# Fitting a minibinder to an ATP-cone domain-containing protein

How does a binder grip a surface rich in alanine and glycine? Such residues offer little side chain to hold and leave backbone exposed. This site, on an ATP-cone domain-containing protein from the Microgenomates group, mixed them with a few larger hydrophobic groups and positive charges.

Target sequence: MRGVYNVKKKSGMTEPFDRSKVAGGVVRAGGTAEIAEQVATEVEAWLPTAAVDETVEAEQIRLKVIEVLKQIDPATAASFEAFKKVAEAGGV

Starting binder, 85 residues: MSPAEELVEAIRAAEPEAGREVAESLEIIMRHLAQNFPPEEALRRFREFLEEPLREHPNPELERPFRALIRISERLIREARREAQ

Predicted complex (target, then binder):
Amino acid sequence: MRGVYNVKKKSGMTEPFDRSKVAGGVVRAGGTAEIAEQVATEVEAWLPTAAVDETVEAEQIRLKVIEVLKQIDPATAASFEAFKKVAEAGGV
Amino acid sequence: MSPAEELVEAIRAAEPEAGREVAESLEIIMRHLAQNFPPEEALRRFREFLEEPLREHPNPELERPFRALIRISERLIREARREAQ
């Protein structure tokens, strides 16, 4: 099942979808392991509806993660968005 | 005062240098980490997050305030470890 979908990054590079990367990002934002696993499952289940030629853009996945988090753990959703804002500000 | 509260005060004090949006975002992050992890671990995760944007092509306006917050985080981590011994 994993490896059926690919993720296209801003750089133009693609890699296989890896649900553990989704879960890891949620934990990094301060989500519990249980929430992280639920988000990863829902994102993975959504992939067939979003993919074009079995490929999804990384930004689509990020927005879906935020959407799911807002429904199940709004505080972690706010933290996840805050991490993005700081990361963007920290660029050159 | 808890270590997280002390760090949040330092984050707020960094607003003139870091900007409002960055300071508000860092406060959200620190408070959320403190809610979901033990104090030492929350501080380590916060410090590691600040180190990420400094490694590649740091925004020069953020370098000074981020390094100051990293130093405060490191002090608080050391204090937590000493008190646990």

Helix 2 of the binder lay against the target's C-terminal helix, with further contacts from helices 3 and 4 and nearby loops. Each round made replacements in the template, meaning the best design so far. All structures and outcomes came from computation, and none was measured in an experiment.

## Round 1: L26A/F49W/E52D

Binder L26 rested on target V86, F49 lay against target F83 and V86, and E52 grazed target R28. The variant greatly underperformed the template in silico and had no reliable pose. A cavity at position 26 or crowding at 49 might have contributed, but the effects could not be separated.

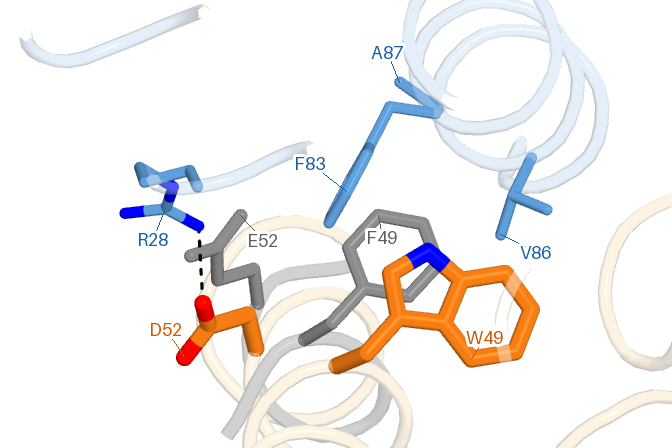
F49W and E52D near target R28, F83 and V86, with old side chains gray, new ones orange and target residues blue. Dashes in these pictures mark polar contacts in a single prediction; the text goes by what most predictions agree on, which may be fewer bonds.

## Round 2: S25T

The binder's small S25 sat against target A82. Threonine underperformed in silico by a wide margin, and the binder could not be placed with confidence. Its extra methyl branches close to the backbone, which may have fitted poorly where the helices met.

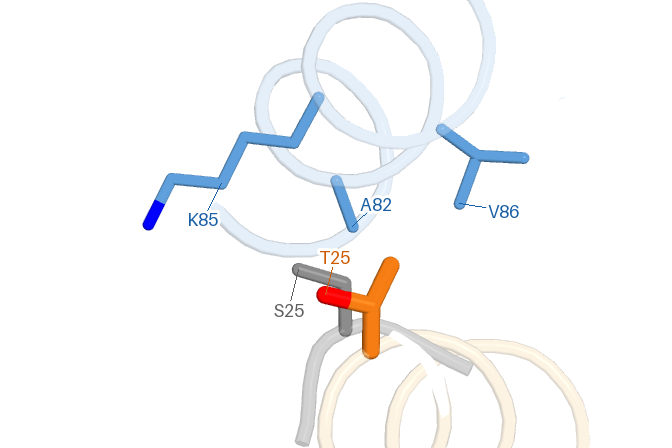
S25T beside target A82, K85 and V86.

## Round 3: L26W/E52Y/N59Y

Binder L26 contacted target V86, and E52 brushed target R28. N59 lay on target G90 and hydrogen-bonded to the target backbone at A89 and G90. In silico, this aromatic trio underperformed severely.

Y52 settled against target R28, but W26 scarcely reached target V86, Y59 lacked the hydrogen bonds, and binder P53 left target G90. The rings apparently disrupted more than they added.

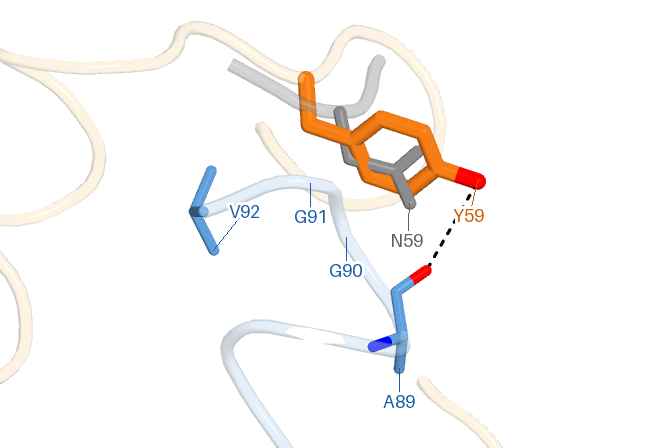
N59Y near target A89 and G90, with the old binder laid onto the new pose.

## Round 4: I29V

Binder I29 nestled against target A82 and F83. Valine, one carbon smaller, underperformed in silico. It only skimmed target S79, A82 and F83, suggesting an underfilled hydrophobic space. Target G90 also lost its contact with binder P53 and its backbone hydrogen bond with binder N59.

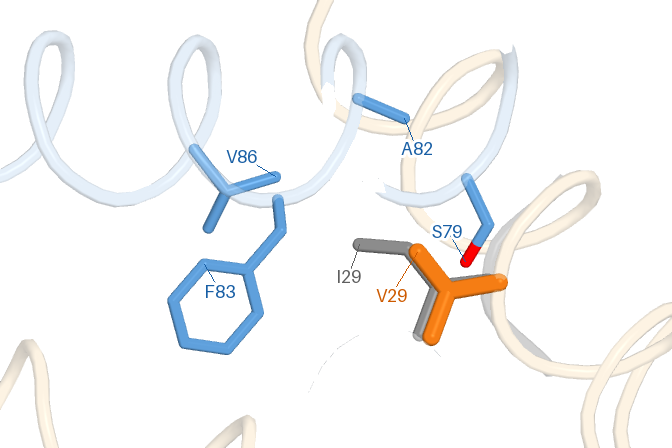
I29V facing target S79, A82 and F83.

## Round 5: H32W/F49L/N59F

Binder H32 sat among target G30, A75, T76 and S79, hydrogen-bonding to T76 and the G30 backbone. F49 covered target F83 and V86, while N59 bonded to the backbone of target A89 and G90. The combination underperformed heavily in silico, leaving no trustworthy pose. Loss of polar anchors was a plausible cause, though no replacement could be singled out.

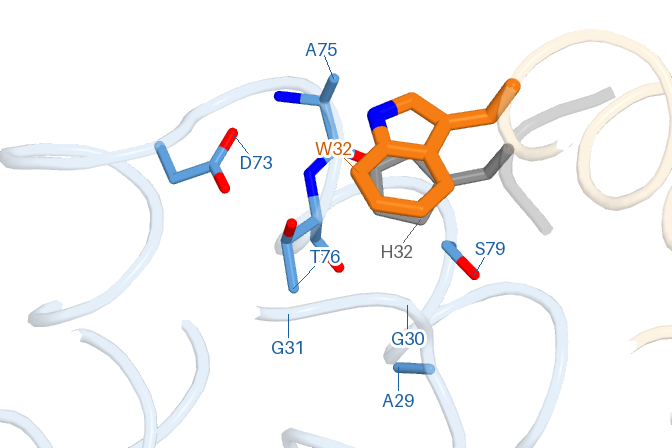
H32W among target G30, A75, T76 and S79.

## Round 6: S25F/L33I/L62F

Binder S25 met target A82, L33 lightly touched target R28 and G30, and L62 leaned on target A89. This set greatly underperformed in silico.

F25 spread over target A82, K85 and V86, I33 and F62 kept the old partners, and binder F66 gained target G90. However, binder E21 lost target K85 and binder I28 lost target A82. The ring at 25 may have propped the helices apart.

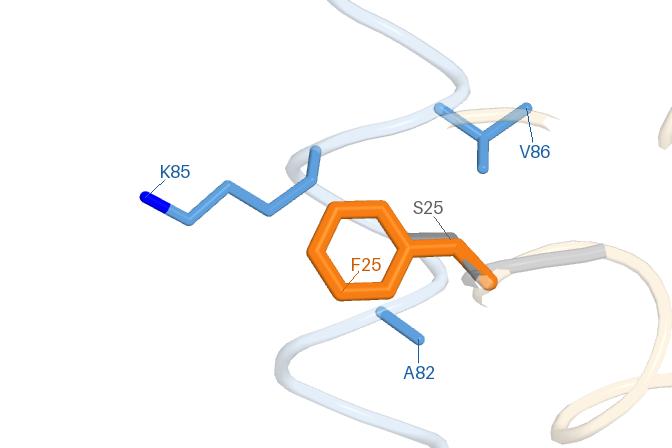
S25F with target A82, K85 and V86.

## Round 7: E21H/V22N/L26A

In binder helix 2, E21 lay along target K85, V22 grazed target V86 and A89, and L26 pressed on target V86. The variant underperformed drastically in silico, and no dependable complex emerged. Removing hydrophobic cover from target V86 was one possible explanation.

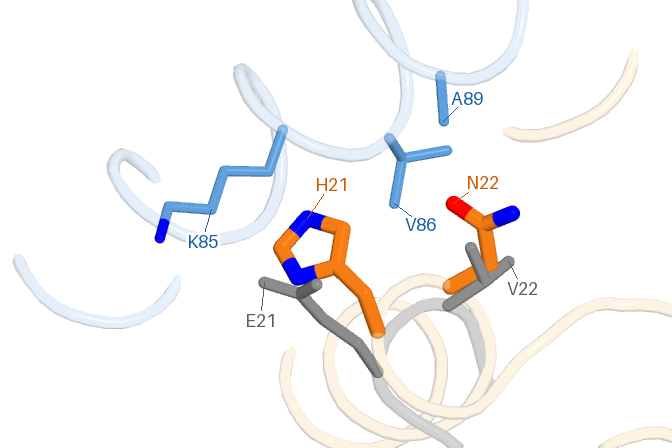
E21H and V22N near target K85, V86 and A89.

## Round 8: E52A

Binder E52 made only glancing contact with target R28. Trimming it to alanine gave a design that underperformed in silico. A52 had no lasting target contact, and target G90 lost both binder P53 and its backbone bond to binder N59. Opposite charges attract without tight packing, so the glutamate probably mattered more than its light contact suggested.

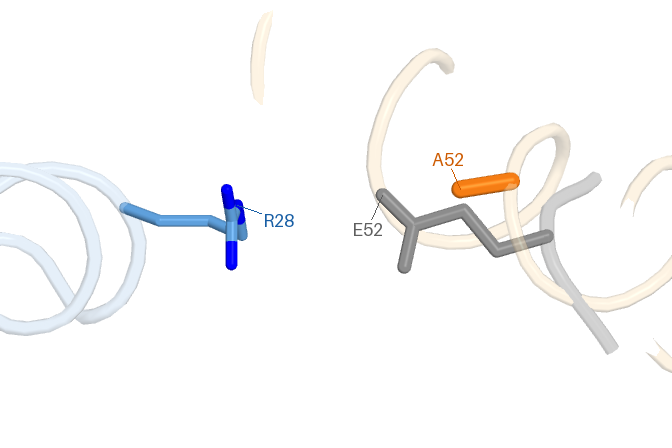
E52A opposite target R28.

## Round 9: I29L

Binder I29, seated on target A82 and F83, was exchanged for its isomer. Leucine underperformed the template in silico. It contacted target A29 instead of those partners, suggesting that this position depended on shape as well as hydrophobic volume.

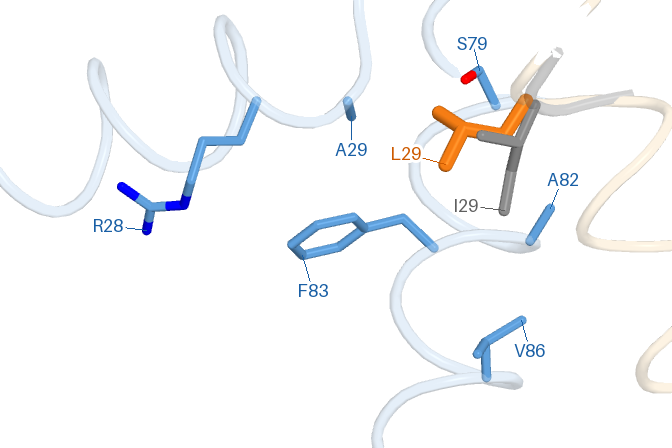
I29L among target A29, A82 and F83.

## Round 10: E21G/S25F/P53F

Binder E21, S25 and P53 touched target K85, A82 and G90, respectively. Their replacements together underperformed by a large margin in silico, with no credible pose to inspect. Glycine may have weakened helix 2, or either ring may have crowded the interface.

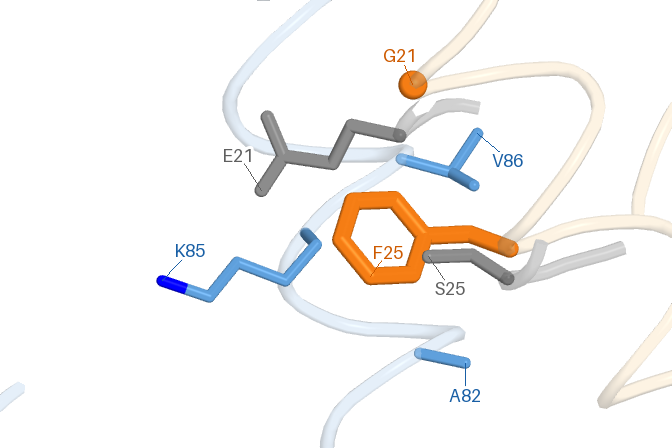
S25F and E21G beside target A82, K85 and V86.

## Round 11: S25H/F37Y/R45K

Binder S25 adjoined target A82, F37 rested on target G30, and R45 brushed target V27 and R28. In silico, the variant underperformed.

H25 reached target A82, K85 and V86, Y37 hydrogen-bonded to the target backbone at V27 and G31, and binder F66 gained target G90. Meanwhile K45 grazed only target V27, and binder E21 left target K85. The new bonds perhaps failed to repay the cost of burying polar groups or enlarging position 25.

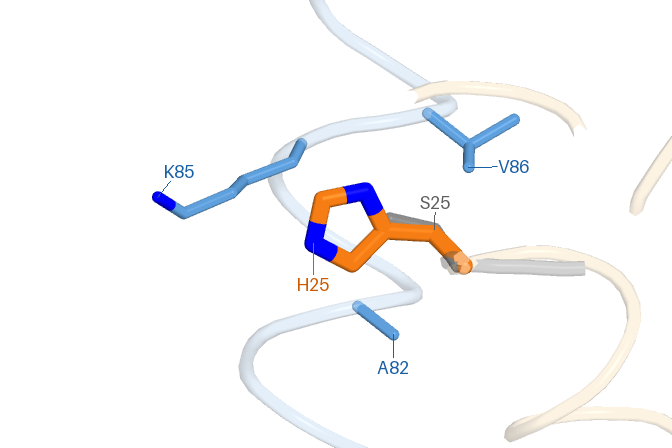
S25H next to target A82, K85 and V86.

## Round 12: F49Y

Binder F49, lying against target F83 and V86, received a hydroxyl. The tyrosine variant underperformed in silico. Y49 kept both partners and hydrogen-bonded to the backbone of target F83, but target G90 lost binder P53 and its backbone bond to binder N59. Accommodating the hydroxyl may have shifted the neighboring interface.

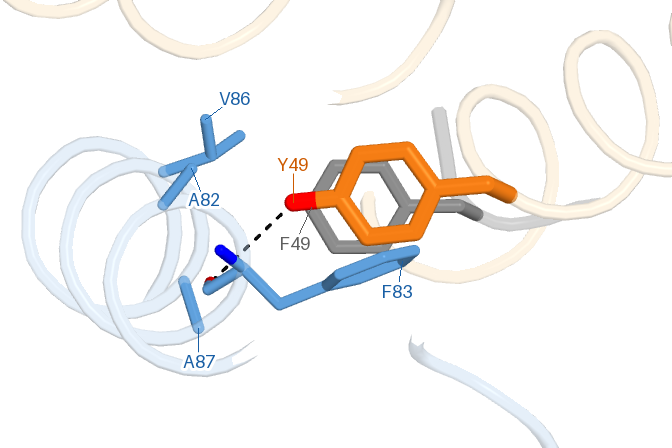
F49Y beside target F83, V86 and A87.

## Round 13: I29A/L33W/F49L

Binder I29 engaged target A82 and F83, L33 skimmed target R28 and G30, and F49 met target F83 and V86. These replacements underperformed the template in silico.

A29 hardly reached target S79 and A82, while L49 kept its partners and W33 hydrogen-bonded to the backbone of target R28. Binder E21 gained a salt bridge to target K85 and binder F66 reached target G90, but binder N36 lost its bond to target G30. As with valine, underfilling position 29 probably contributed.

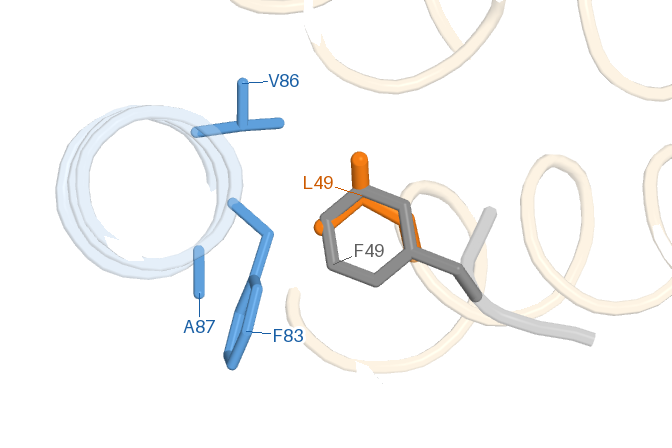
F49L facing target F83, V86 and A87.

## Round 14: P58Y

P58, in a binder loop, just reached target G90. Tyrosine roughly matched the template in silico and was not kept. Its contact with target G90 was equally faint, and binder P53 lost its own. The ring apparently found little to hold.

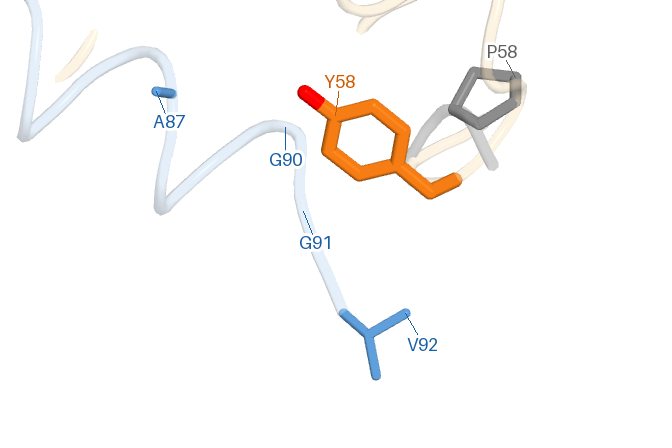
P58Y near target G90, G91 and V92.

## Round 15: E21T/P53I/P58K

Binder E21 contacted target K85, while P53 rested on target G90 and P58 grazed it. This variant outperformed the starting design in silico and became the template.

T21 stayed against target K85, I53 met target A87, and K58 formed a backbone-to-backbone hydrogen bond with target G90, which binder H57 now also touched. Proline lacks an amide hydrogen and restricts the backbone, so replacing it may have let this segment fit the target's end better. Credit belonged to the set as a whole.

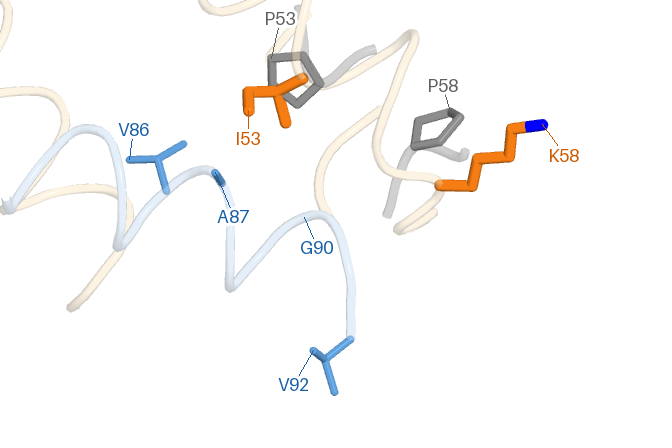
P53I and P58K with target A87, G90 and V92.

## Round 16: N59A

In the new template, binder N59 lay on target G90 and hydrogen-bonded to the backbone of target A89. Alanine outperformed it in silico and was carried forward.

A59 gave up the hydrogen bond but stayed on target G90. Binder I53 gained target V92 and binder K58 gained target G91, although binder H57 left target G90. The smaller side chain probably let the target's tail settle closer.

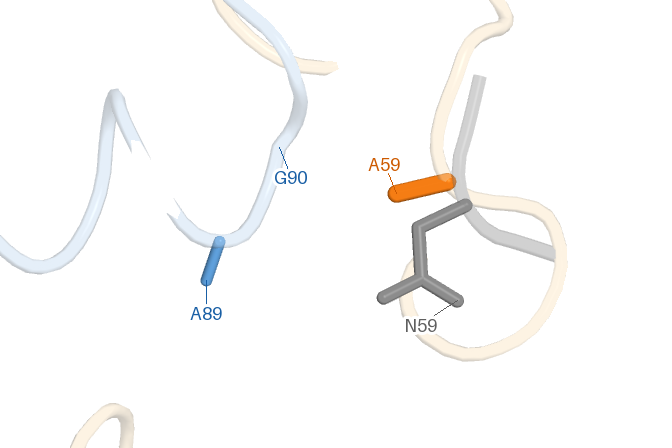
N59A beside target A89 and G90.

## Round 17: I29D

Binder I29 still occupied the surface of target A82 and F83. With aspartate there, the design greatly underperformed in silico and had no convincing placement. A short, charged side chain would likely lose hydrophobic packing and pay heavily for shedding water.

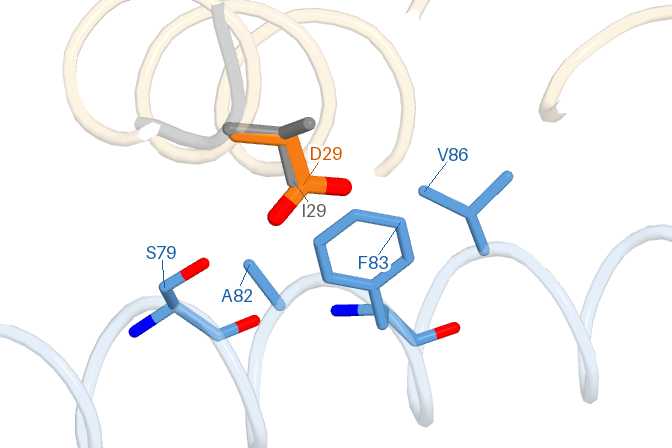
I29D near target S79, A82 and F83, with the variant laid onto the earlier design's pose.

## Round 18: E52I/I53L/K58R

Binder E52 by now formed a salt bridge with target R28, I53 contacted target V86, A87 and V92, and K58 met target G91. The variant underperformed in silico, so the template stood.

R58 made a backbone hydrogen bond with target G90, but I52 had no steady partner and L53 missed target V92. Binder F49 also lost target R28, and binder F66 lost target V86. Removing the charge probably contributed, consistent with E52A.

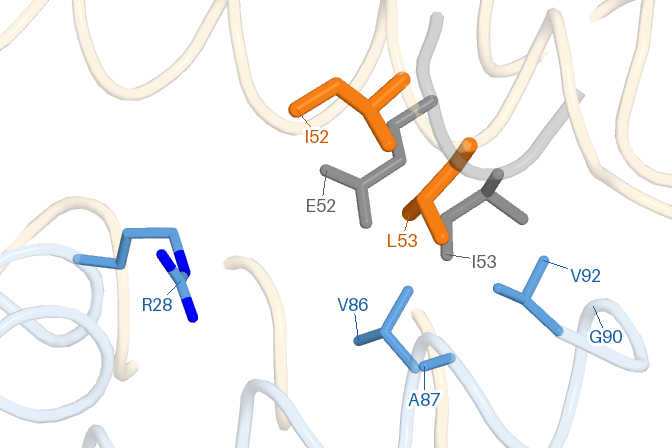
I53L and E52I near target R28, V86, A87 and V92.

## The final design: E21T/P53I/P58K/N59A

The best design came from round 16. It far outperformed the start in silico, and its interface was predicted with confidence.

Final sequence: MSPAEELVEAIRAAEPEAGRTVAESLEIIMRHLAQNFPPEEALRRFREFLEEILREHKAPELERPFRALIRISERLIREARREAQ

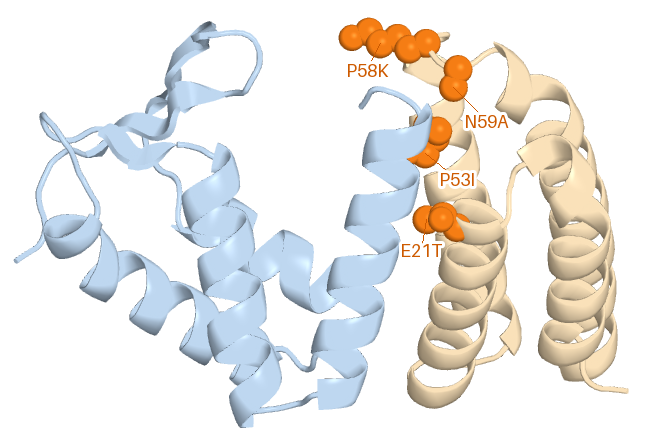
The final complex, with the target pale blue, the binder pale orange and the side chains of E21T/P53I/P58K/N59A as orange spheres.

## What the predictions favored

The predictions favored a closely fitted hydrophobic center, with binder I29 on target A82 and F83, binder F49 on target F83 and V86, and binder L26 and F66 on target V86. Around it lay a small serine at binder position 25, a glutamate at 52 facing target R28, and binder H32 bonded to target T76 and nearby backbone. Single replacements supported the choices at 25, 29, 49 and 52, whereas evidence for the rest was indirect.

Near the target's tail, the modelled preference was for alanine at binder position 59, alongside isoleucine at 53 and lysine at 58, although those two arrived together with T21.

The changes to avoid were branching or bulk at binder position 25, shrinking, reshaping or charging 29, adding a hydroxyl at 49, and removing the charge at 52. Extra rings and hydrogen bonds did not reliably improve predicted binding, and often came at the expense of contacts elsewhere.